Scientist: The surface this nanobody covers is a patch of helix, strand and loops on a LexA repressor DNA-binding domain-containing protein from Paenibacillus.

The target sequence is: MERLSRRQEEAFQAIKEYFRDNGYPPTSRELGDMMGIASSSTAHGYLERLEKKGYIKRTSSTPRGIKILKEVDYFGE

The starting nanobody is: QVQLQESGGGLVQAGGSLRLSCVASGRSISDDIMVWFRQAPGKERKFVAAIMGDFTLYAESVKGRFTISRDNAKNTVHLQMNSLKPEDTAVYYCHSFDEETDEPYWGKGTQVTVSS

Co-folded model of the target and the binder:
Amino acid sequence: MERLSRRQEEAFQAIKEYFRDNGYPPTSRELGDMMGIASSSTAHGYLERLEKKGYIKRTSSTPRGIKILKEVDYFGE
Amino acid sequence: QVQLQESGGGLVQAGGSLRLSCVASGRSISDDIMVWFRQAPGKERKFVAAIMGDFTLYAESVKGRFTISRDNAKNTVHLQMNSLKPEDTAVYYCHSFDEETDEPYWGKGTQVTVSS
């Protein structure tokens, strides 16, 4: 898989942490909130890059349509 | 609304196997995100495994030993737990999330105890 930038890595970790804690993925708005991003277009940009790089898949038909494709440790177990 | 009922827990020797089941009633869970969590005494609830459509995810500590599966005809999710270790001792909770209504649901839990 392609390497992530620092902020893209932060976005991916935020998605994984949210899923670990809640049992479902964040919305794009919730992701933006976790990253301190006020712009929804900026938050969507991170999701778009993560999807193109093969870390997630998105569906636009549901508010929580992020699916994590890469199995990585997202619990410190 | 949905109700979740876990079963299949019990006492087992280290190295043994158990198969947990989570039966849903009230509506179909075929389109839900289904997750198993576990909670050991005095510890935070922790993710174990999830099934989302065709995707499965596992905590690193259980990868290769546990398998999550879904039987839509029986409205049931299973967790096959092999090569069990004392550190797997916990109450295991079934969790469902309805993507269309944005509503999470929890079962009451089933105790798994692994003795050395």

How do they meet?

Colleague: All structures and outcomes here come from computation rather than measurement. With each chain numbered sequentially, not by an antibody scheme, binder I33, F47, A50, M52 and L57 gather around target F19. Binder V35, F37 and H95 cover target G23, while the CDR3 loop also reaches target Y24, R64 and K67. The best design so far serves as the parent sequence for each candidate.

Scientist: What does L to E at position 57, in the binder's CDR2, do?

Colleague: It ranks worse. Leucine rests against target F19 and I68, and with glutamate the binder cannot be placed reliably. A charge probably loses too much hydration beside those hydrophobic side chains.

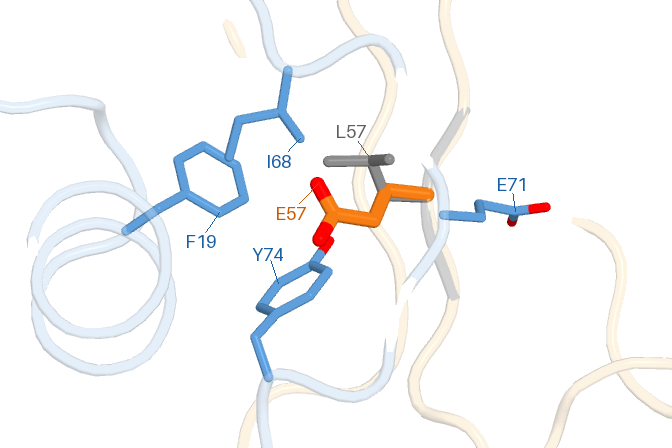
L to E at position 57, overlaid on the earlier pose, with the old side chain gray, the new one orange, and target residues including F19 and I68 blue. Only one of the repeated predictions is pictured each time, with dashes for its possible hydrogen bonds; only those that persist from model to model count as bonds in the text.

Scientist: And I to V at position 33 with D to S at position 102?

Colleague: Computed binding goes down. Valine shortens a CDR1 side chain touching target F19, and serine removes the charge that pairs with target R64. Either could matter, and the new arrangement is uncertain.

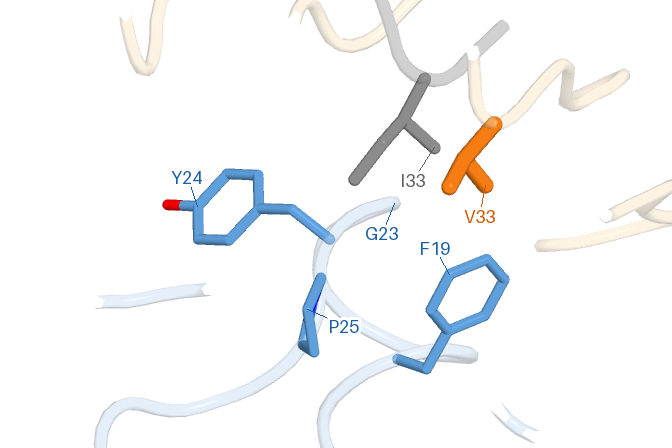
I to V at position 33, with target F19, G23, Y24 and P25.

Scientist: How about L to T at position 57?

Colleague: That is computed to be unfavorable, with no dependable binding geometry. Threonine is uncharged but shorter and more polar than leucine, suggesting that target F19 and I68 need hydrophobic coverage as well as neutrality.

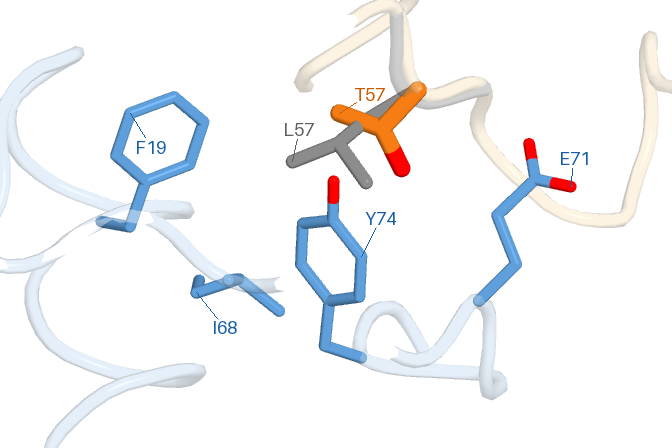
L to T at position 57, overlaid on the earlier pose beside target F19 and I68.

Scientist: What about L to Y at position 57 and E to H at position 99?

Colleague: The pair is expected to reduce affinity. Tyrosine may crowd target F19 and I68, while histidine gives up glutamate's salt bridge to target K67. Without a trustworthy structure, both remain inferences.

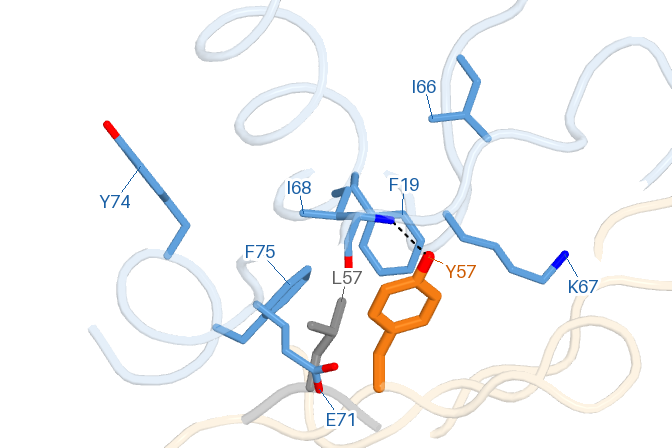
L to Y at position 57, with target F19, K67 and I68.

Scientist: Suppose we take A to T at position 59 and D to Y at position 102?

Colleague: This candidate ranks worse, and its placement is unclear. Binder A59 only grazes target F75 and E77. Tyrosine cannot replace aspartate's charge opposite target R64, a plausible cost that this pairing does not isolate.

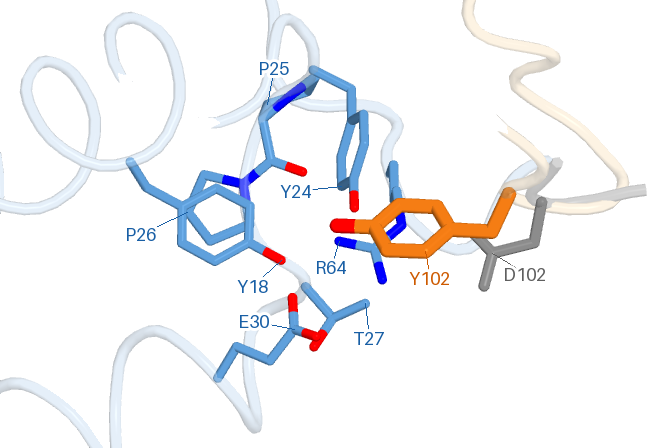
D to Y at position 102, overlaid on the earlier pose near target Y24 and R64.

Scientist: How do A to I at position 50, T to N at position 56, F to Y at position 97 and E to Y at position 99 fare together?

Colleague: Computed binding falls, and no clear complex emerges. Isoleucine adds bulk where alanine meets target F19, and position 99 loses its charge opposite target K67. In the parent sequence, F97 lies against target Y24 and R64, and T56 skims target E71. No single change can be blamed.

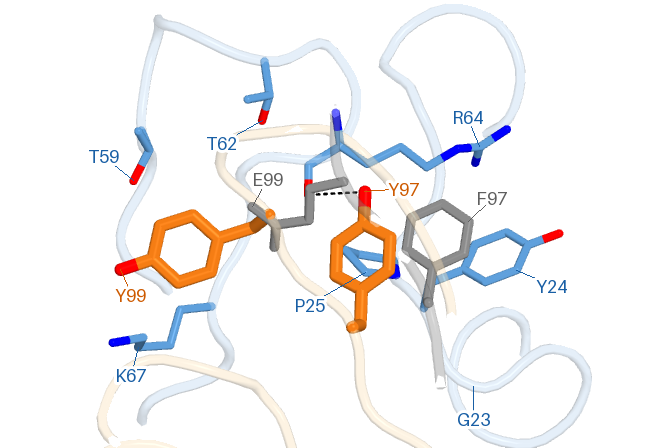
E to Y at position 99 and F to Y at position 97, with target Y24, R64 and K67.

Scientist: And L to Y at position 57 with Y to R at position 58?

Colleague: They are computed to be unfavorable. Binder Y58 has only glancing contact with target E71 and Y74, so replacing the leucine against target F19 and I68 seems the likelier cause, though the new geometry is unresolved.

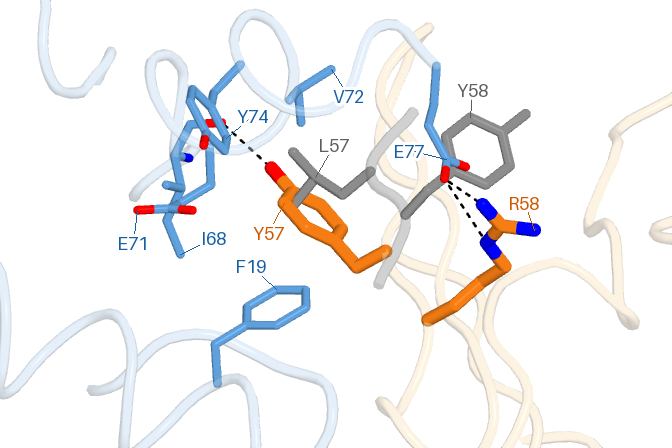
L to Y at position 57 and Y to R at position 58, with target F19, I68, E71 and Y74.

Scientist: What follows from D to T at position 31 and M to Q at position 52?

Colleague: Computed binding goes up, and this becomes the parent sequence. Position 31 has no lasting target contact before or after. At position 52, methionine's contact with target F19 gives way to glutamine's with target K67, where a polar amide may be well suited. Yet binder F47 loses its contact with target F75, binder L57 its contact with target I68, and binder E99 its salt bridge, so contacts explain the gain poorly.

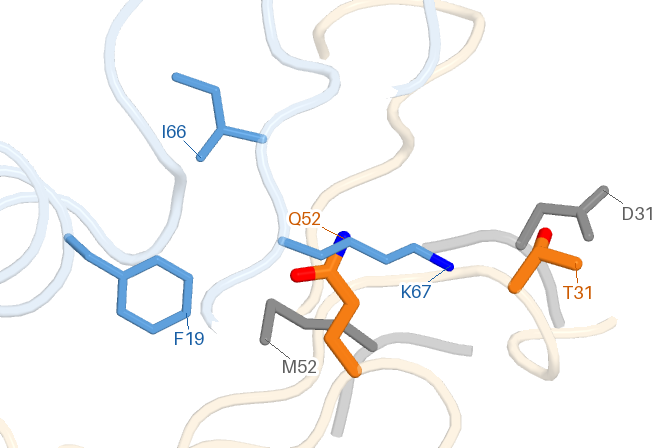
M to Q at position 52 and D to T at position 31, with target F19, I66 and K67.

Scientist: Consider I to H at position 33, F to Y at position 55, L to I at position 57 and D to L at position 102.

Colleague: That ranks far worse, with no reliable placement. Histidine brings polarity to target F19 and Y24, tyrosine adds a hydroxyl near target I68 and L69, and isoleucine reshapes another contact with target F19. Leucine cannot form the salt bridge to target R64. Several costs may add up.

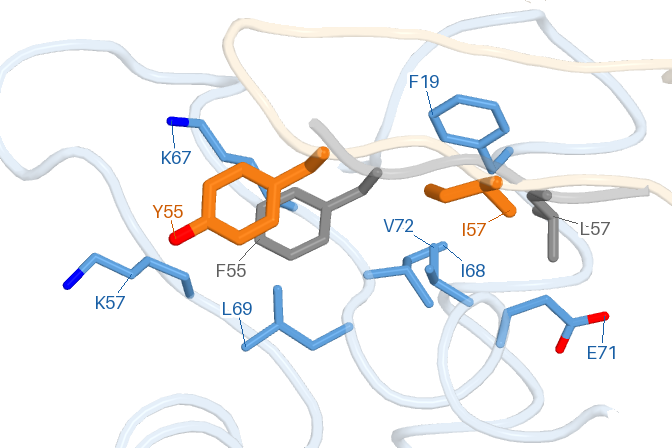
F to Y at position 55 and L to I at position 57, with target F19, I68 and L69.

Scientist: What about L to K at position 57, H to R at position 95, F to H at position 97 and E to R at position 100?

Colleague: Computed binding drops sharply, leaving the complex ill defined. Binder E100 merely brushes target T62, but the others cover target F19, G23, Y24 and R64. Charged or more polar replacements probably suit that packing badly, and target R64 may repel the added positive charge.

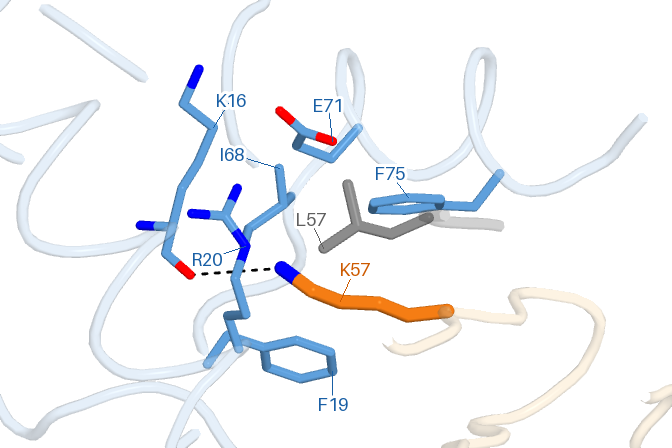
L to K at position 57, with target F19, R20 and I68.

Scientist: And Q to P at position 52 with F to Y at position 55?

Colleague: These are expected to reduce affinity greatly. Proline removes the glutamine lying along target K67 and may distort CDR2, while tyrosine adds polarity beside target I68 and L69. The modelled complex is too uncertain to confirm either explanation.

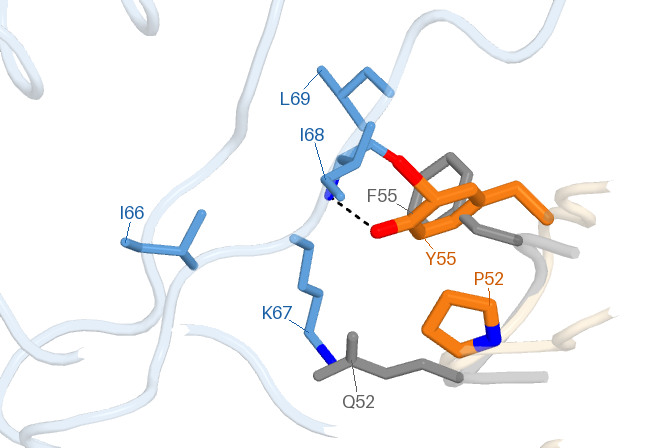
F to Y at position 55 and Q to P at position 52, with target K67, I68 and L69.

Scientist: How does Q to W at position 52 fare with H to L at position 95?

Colleague: The candidate ranks worse. Tryptophan still meets target K67, but leucine only skims target N22 and G23, whereas histidine sits snugly against that glycine. A new salt bridge between binder K63 and target D73 does not compensate. Looser packing or the lost polar groups may be responsible.

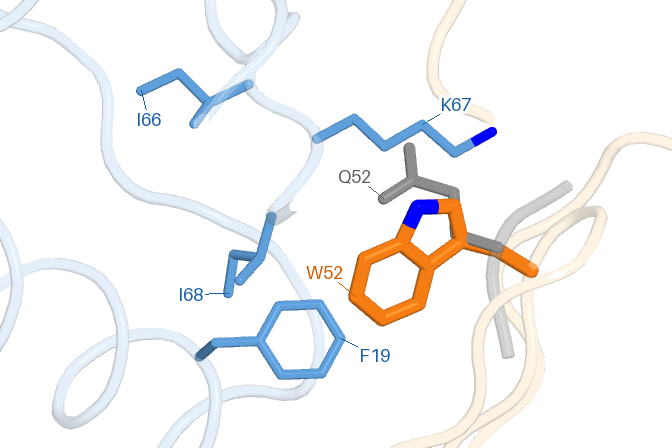
Q to W at position 52, with target F19, K67 and I68.

Scientist: What does F to T at position 55 do alone?

Colleague: It is computed to be favorable and is carried forward. Phenylalanine presses against target I68 and L69, whereas threonine makes only light contact with those and target K67. Meanwhile binder L57 regains target I68. The smaller side chain may let CDR2 settle more closely against the target's strand.

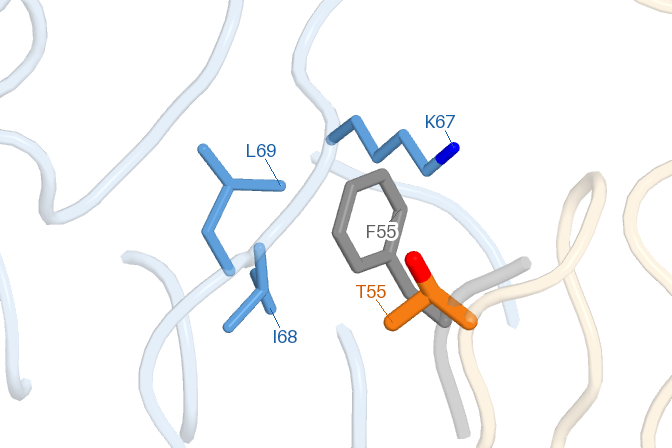
F to T at position 55, with target K67, I68 and L69.

Scientist: And F to S at position 97?

Colleague: Computed binding goes down steeply, and the binder has no settled position. The ring lies against target Y24 and R64, whose flat groups make good partners for an aromatic side chain. Serine is presumably too small to reach across them.

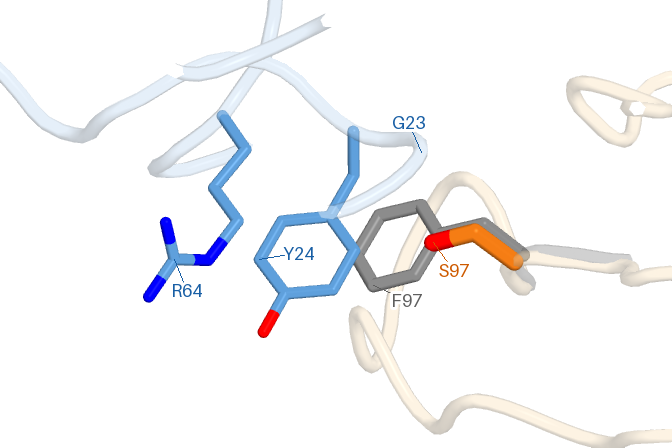
F to S at position 97, overlaid on the earlier pose with target G23, Y24 and R64.

Scientist: Take V to L at position 35, L to R at position 57, Y to L at position 58 and D to N at position 102.

Colleague: That set is computed to be strongly unfavorable, without a credible arrangement. The larger residue at position 35 may crowd target G23, arginine replaces the leucine against target F19, I68 and E71, and asparagine removes the charge facing target R64. Binder Y58 hardly reaches target F75. Their effects cannot be separated.

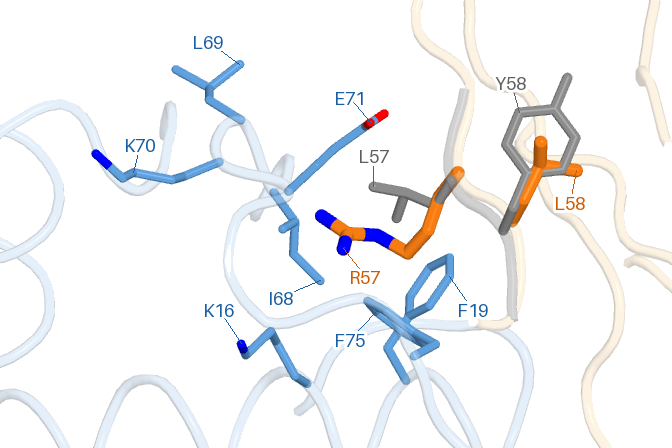
L to R at position 57 and Y to L at position 58, overlaid on the earlier pose with target F19, I68 and F75.

Scientist: What about E to P at position 99 and T to R at position 101?

Colleague: They are expected to enhance affinity, and both enter the parent sequence. Glutamate, already without its salt bridge, grazes target T62 and G65, and proline grazes only the former. Position 101 makes no persistent contact either way. Proline might stiffen CDR3, but the contacts do not explain the result.

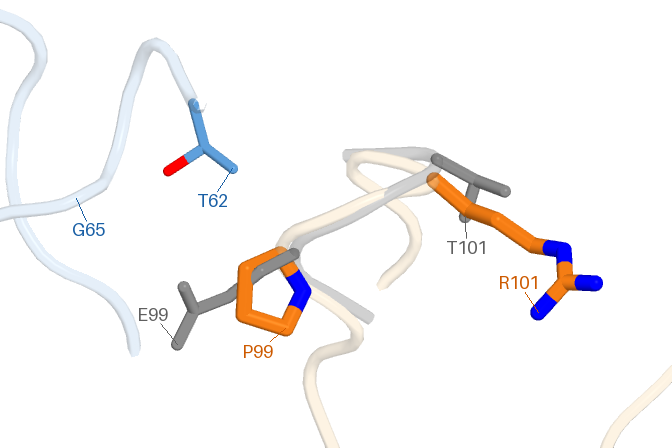
E to P at position 99 and T to R at position 101, with target T62 and G65.

Scientist: And M to T at position 34, F to Y at position 97, E to L at position 100 and E to R at position 103?

Colleague: This candidate ranks better, and all four are kept. Tyrosine preserves the aromatic contact with target Y24 and R64, leucine newly brushes target T62, and binder I33 gains target P25. Positions 34 and 103 have no steady partner on the target before or after. The gain belongs to the group, particularly as the same tyrosine also appears in a lower-ranked candidate.

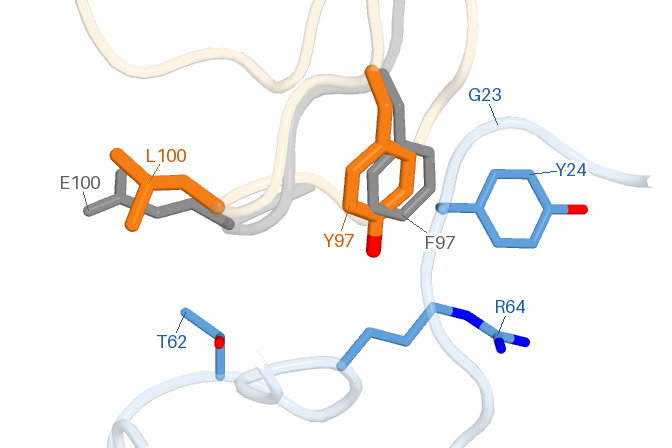
F to Y at position 97 and E to L at position 100, with target Y24, T62 and R64.

Scientist: Which design is best overall?

Colleague: That one, which ranks far better than the start and has a confidently predicted interface. It carries T31, T34, Q52, T55, Y97, P99, L100, R101 and R103.

Its sequence is: QVQLQESGGGLVQAGGSLRLSCVASGRSISTDITVWFRQAPGKERKFVAAIQGDTTLYAESVKGRFTISRDNAKNTVHLQMNSLKPEDTAVYYCHSYDPLRDRPYWGKGTQVTVSS

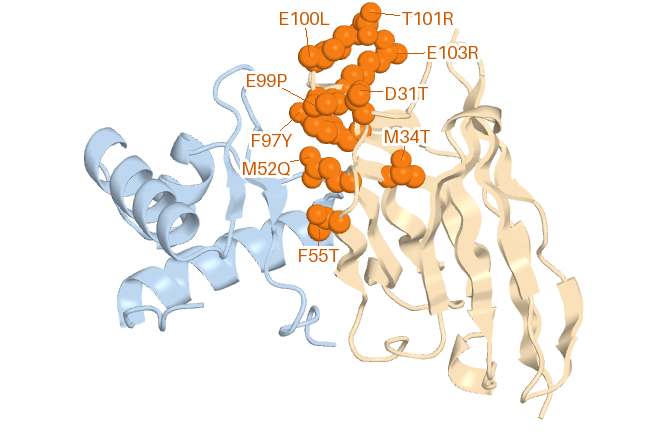
The whole final complex, with the target pale blue, the binder pale orange and side chains that differ from the start as orange spheres.

Scientist: So what does this target want from a binder?

Colleague: The predictions favor hydrophobic cover for target F19, supplied by binder I33, F47, A50 and L57, and a close fit over target G23 from binder V35, F37 and H95. That histidine also hydrogen bonds to the backbone of target N22. Single changes give the clearest support to leucine at position 57, an aromatic ring at position 97 against target Y24 and R64, and threonine over phenylalanine at position 55.

The best design also has polar Q52 and T55 against target K67, both hydrogen bonding to it, Q52 through a backbone bond. Binder P104 lies against target Y24, and binder D102 pairs with target R64. Every candidate replacing that aspartate ranks worse, though always with other changes present.

The predictions argue against charged or small polar residues at position 57 and against shrinking position 97. More tentatively, they disfavor proline or tryptophan at position 52, replacing binder H95, and removing the negative charge at position 102.